Client: The target is a DUF2384 domain-containing protein from Pseudomonas, possibly just one domain of it: MAEINGGAMKSTAHPNTTMVTLLLHDRGIEDRMDVYRAIVQGFSLRSVLAMINSSEVYKRGGVLSKIVGTSERTLARRMQEPDKPLTAEQSSRALYYAEVMEKATEVLGTRELAEEWIVKPAIGLDGEAPINLIANAVGYELVSDYLTRMDHGVYC

My starting design is a 77-residue minibinder: ESIVFNSYPVDIERFLEIAKLDPDESYSEAYKEKLTEVKRKLIDAGVDAGFKIEDGKLVDVKFLNPVTEEDLKKILQ

Where does it sit?

Consultant: Against the target's helical residues L113, E116, W117, Y146, R149 and M150, and neighboring loops. Residues numbered above 100 are the target's; the rest are the binder's. Every structure and outcome here is computed, and none is measured. Each mutant is compared with the parent, the best design so far.

Client: What about D to E at position 48 and G to E at position 50?

Consultant: Predicted affinity decreases sharply, and no reliable pose emerges. In the parent, loop residue D48 hydrogen-bonds to W117 and Y146, while G50 grazes M150. Longer acidic side chains may not fit there.

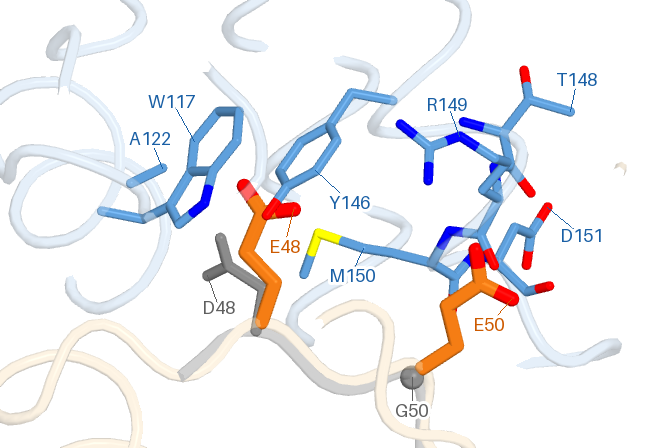
D to E at position 48 and G to E at position 50, overlaid on the parent's pose near W117, Y146 and M150, with old side chains gray, new ones orange and target residues blue. Each close-up shows one of several predicted models, with close polar atoms joined by dashes; the text follows the consensus of the predictions, so the two can differ.

Client: S to N at position 2, with I to L at position 43?

Consultant: This is strongly disfavored by the calculation. Position 2 makes no lasting contact either way. In helix 2, I43 lies against L113, E116 and W117; leucine trades L113 for K120, and D48 loses its bond to W117. Leucine's different branching may unsettle the packing.

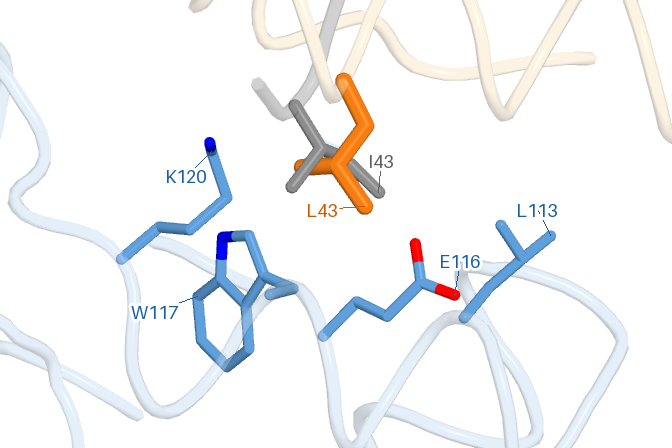
I to L at position 43, with L113, E116, W117 and K120.

Client: E to Y at position 33, I to L at position 43 and N to F at position 65?

Consultant: The mutant underperforms badly in silico and cannot be placed reliably. E33 has no stable contact and N65 rests on I123. Leucine at 43 is again a suspect, though not isolated.

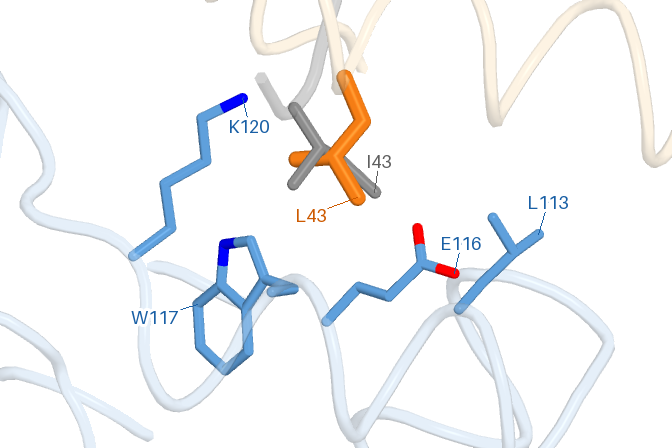
I to L at position 43, beside L113, E116 and W117.

Client: D to E at position 48, F to L at position 51 and L to M at position 64?

Consultant: They are predicted to be highly deleterious, leaving the pose uncertain. F51 is peripheral, but D48 and L64 both lie against Y146 and M150, so that patch is probably disturbed.

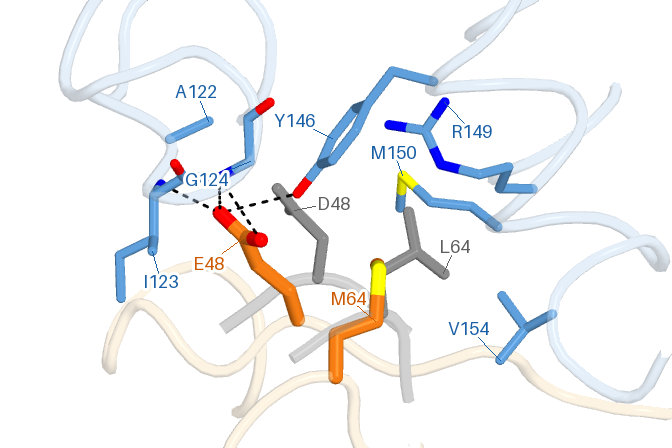
D to E at position 48 and L to M at position 64, near Y146, R149 and M150.

Client: N to R at position 6, T to I at position 36 and N to H at position 65?

Consultant: Predicted affinity increases, and this becomes the parent. Position 6 still has no steady partner, 36 stays on L113 and 65 on I123, while K62 leaves H152. Isoleucine may suit the nonpolar L113 better than threonine, but the contacts don't explain the gain.

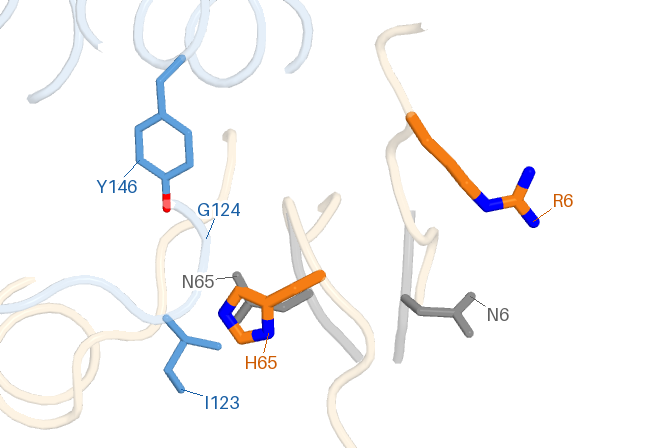
N to H at position 65 and N to R at position 6, with I123, G124 and Y146.

Client: G to E at position 46, D to G at position 48 and A to T at position 49?

Consultant: The calculation strongly disfavors them. G46 forms a backbone hydrogen bond with I123. In a shifted pose, E46 bonds to I123, G124 and Y146, and T49 to M150's backbone, but G48 cannot hold W117 and Y146, and H65 leaves I123. The new bonds apparently don't compensate.

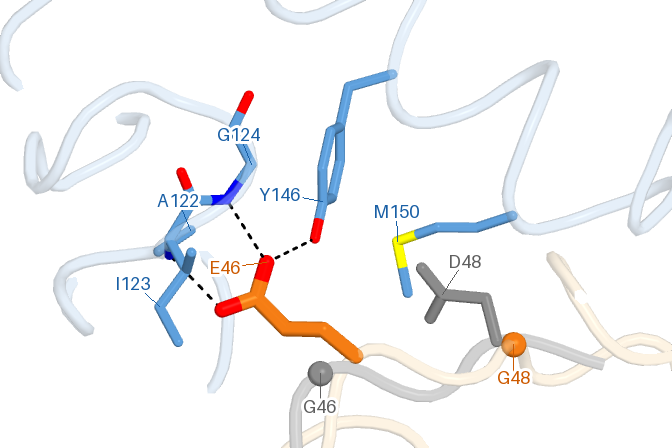
G to E at position 46 and D to G at position 48, with the parent overlaid on the new pose near I123 and Y146.

Client: D to F at position 48 and L to F at position 64?

Consultant: Predicted affinity decreases steeply, with no convincing pose. Phenylalanine cannot accept D48's hydrogen bonds, and the added rings may crowd Y146 and M150.

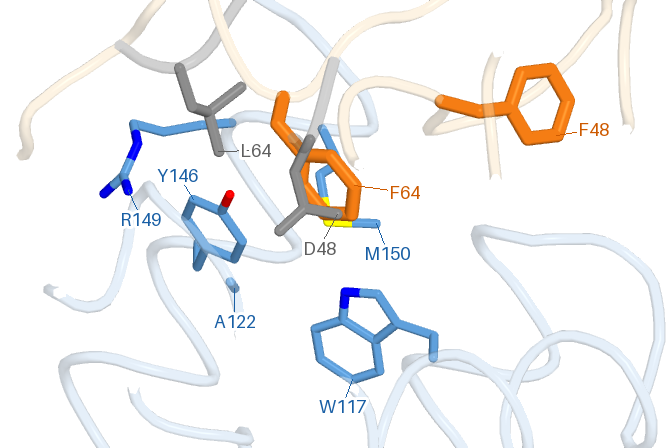
D to F at position 48 and L to F at position 64, near W117, Y146 and M150.

Client: I to Y at position 36, I to L at position 43 and D to E at position 60?

Consultant: This underperforms by a wide margin in silico, and its placement is unreliable. D60 has no steady contact, so the likelier cause is reshaping the helix 2 face that covers L113.

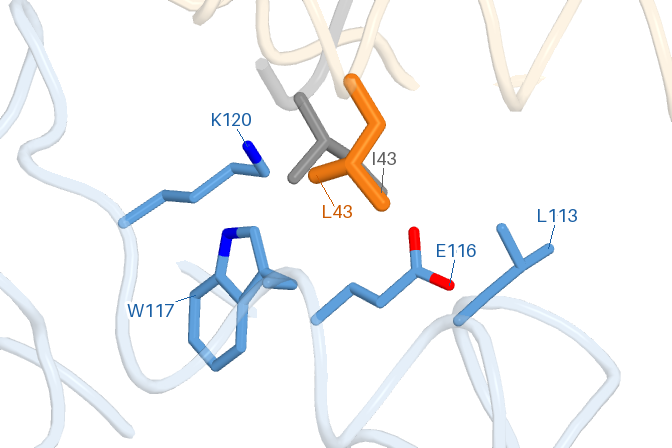
I to L at position 43, facing L113, W117 and K120.

Client: I to L at position 43, K to V at position 52 and L to F at position 64?

Consultant: The combination is predicted to be very deleterious. Position 52 stays marginal and F64 keeps leucine's partners, but L43 again loses L113. The binder shifts, gaining contacts near its N-terminus while K39 loses L113 and its bond to L108's backbone. Helix 2 seems to slip from its seat.

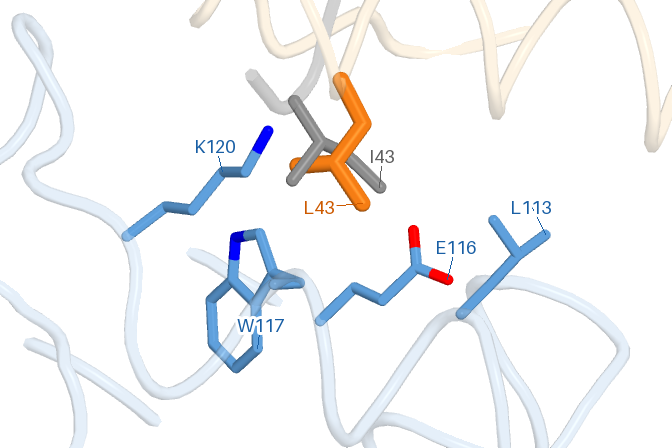
I to L at position 43, alongside L113, E116, W117 and K120.

Client: K to V at position 52 and D to S at position 60?

Consultant: That is predicted to be neutral, so the parent stays. The pose moves and K52's faint touch on Y155 disappears, while position 60 remains unengaged. Neither strand position appears to contribute much.

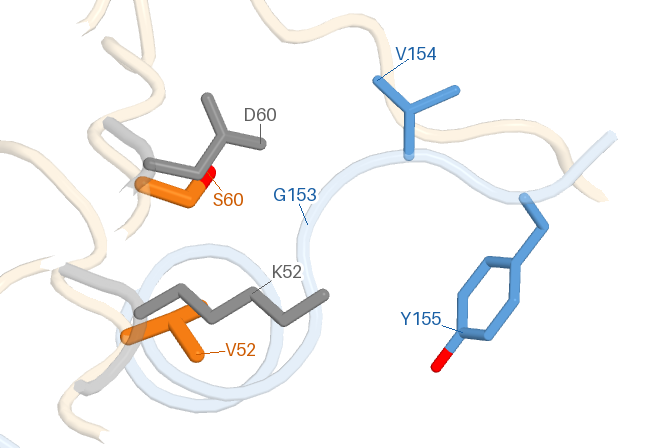
K to V at position 52 and D to S at position 60, near G153, V154 and Y155.

Client: K to E at position 39, R to E at position 40 and I to E at position 43?

Consultant: Predicted affinity decreases drastically, and no dependable pose remains. The parent's R40 forms salt bridges with E112 and E116. Glutamates would likely repel those acids, and also remove K39's backbone-binding amine and I43's nonpolar surface.

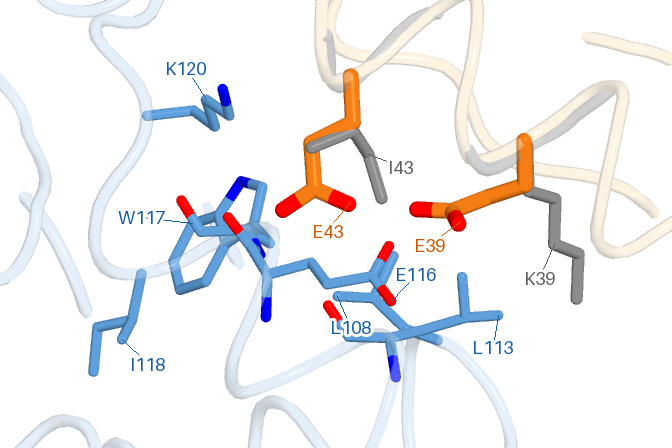
K to E at position 39 and I to E at position 43, overlaid on the parent's pose near L108, L113 and E116.

Client: F to D at position 5, A to K at position 49 and L to W at position 64?

Consultant: These are heavily disfavored by the calculation, with the pose unresolved. F5 leans on R149, and A49 skims M150. Lysine and tryptophan may be too bulky around M150.

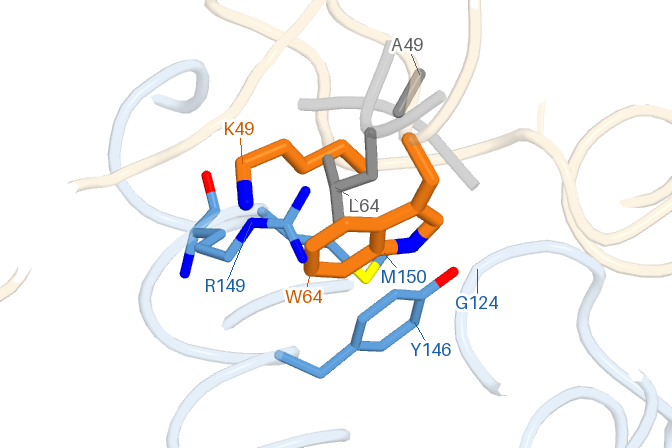
L to W at position 64 and A to K at position 49, overlaid on the parent's pose near Y146, R149 and M150.

Client: V to S at position 4 and F to S at position 5?

Consultant: This mutant outperforms the parent in silico and replaces it. F5's packing on R149 goes, but position 4, previously free, now bonds to R149 through its backbone, and K62 regains H152. Small polar residues may let this loop approach the arginine.

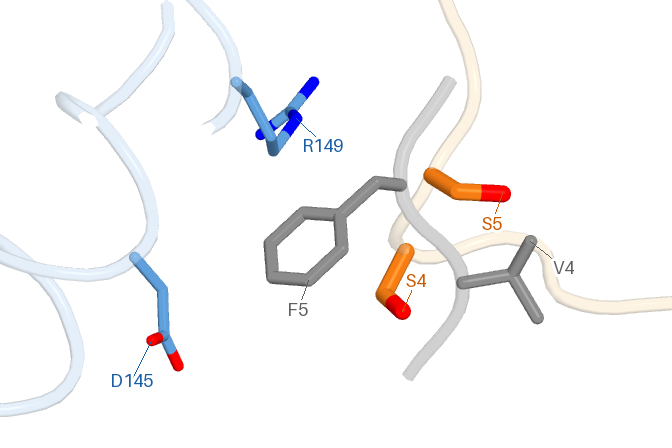
V to S at position 4 and F to S at position 5, with D145 and R149.

Client: I to T at position 36, D to P at position 48 and L to F at position 64?

Consultant: They are predicted to be deleterious. T36 still meets L113. P48 touches W117 and Y146 without hydrogen-bonding, F64 loses Y146, and the backbones of 6 and 64 release R149. Those lost bonds plausibly account for the decline.

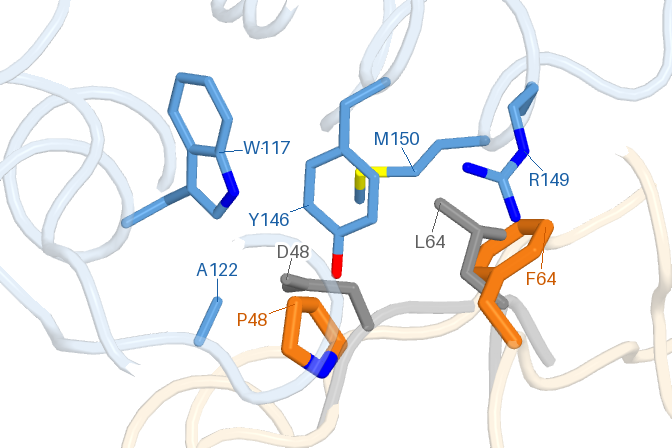
D to P at position 48 and L to F at position 64, with W117, Y146 and R149.

Client: D to A at position 44, G to A at position 50 and K to L at position 62?

Consultant: This is predicted to be beneficial and becomes the parent. A44 removes a negative charge beside E116, and its backbone bonds to K120. A50 packs against M150, which glycine only brushed, and position 62 moves from H152 to G153 and Y155. Less repulsion and snugger packing could both help.

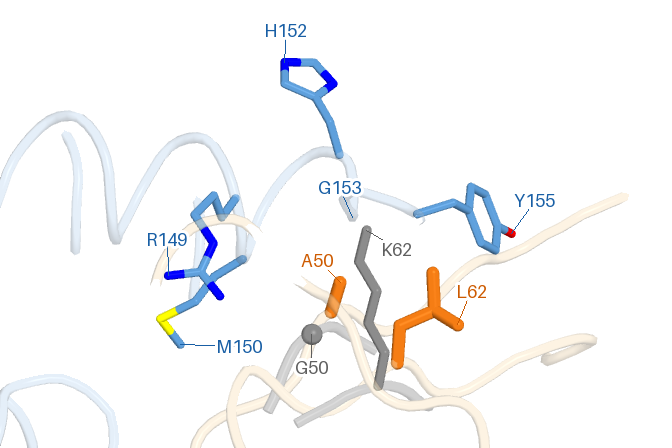
K to L at position 62 and G to A at position 50, with M150, H152, G153 and Y155.

Client: S to Q at position 5, A to V at position 45 and L to K at position 62?

Consultant: Predicted affinity is essentially unchanged, so the parent stands. Position 5 loses faint contacts, 45 still only brushes I123, and K62 gives up G153 and Y155. That suggests L62's packing is dispensable.

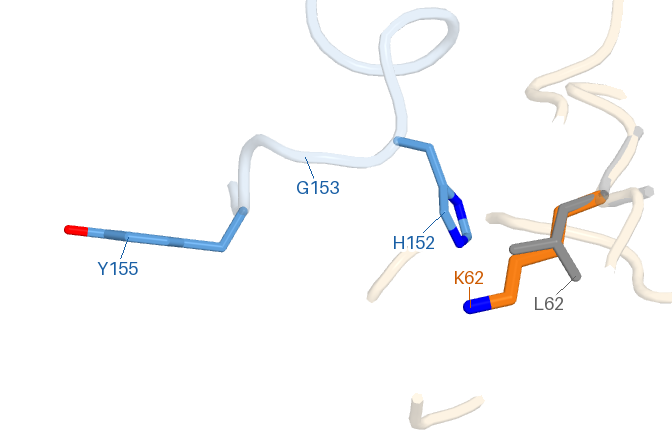
L to K at position 62, near H152, G153 and Y155.

Client: Which design is best overall?

Consultant: The one carrying S4, S5, R6, I36, A44, A50, L62 and H65. It far outperforms the start in silico, with a confidently modelled interface: ESISSRSYPVDIERFLEIAKLDPDESYSEAYKEKLIEVKRKLIAAGVDAAFKIEDGKLVDVLFLHPVTEEDLKKILQ

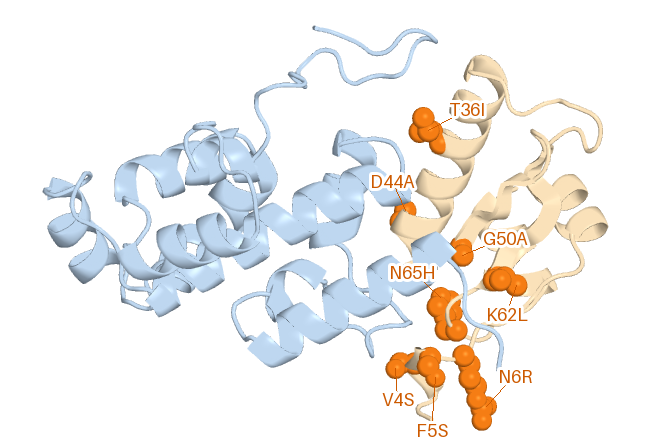
The final complex, with the target pale blue, the binder pale orange and mutated side chains as orange spheres.

Client: What does this target want from a binder?

Consultant: The predictions favor a helix covering L113 and W117 with nonpolar I36 and I43, while K39 bonds to L108's backbone and R40 pairs with E116. They favor D48 bonding to W117 and Y146, small A50 and medium-sized L64 against M150, and a loop offering its backbone to R149. Positions 52, 60 and 62 look tolerant. Avoid acids facing E116, leucine at 43, replacing D48 and bulk at 64, remembering that each was tested only alongside other mutations.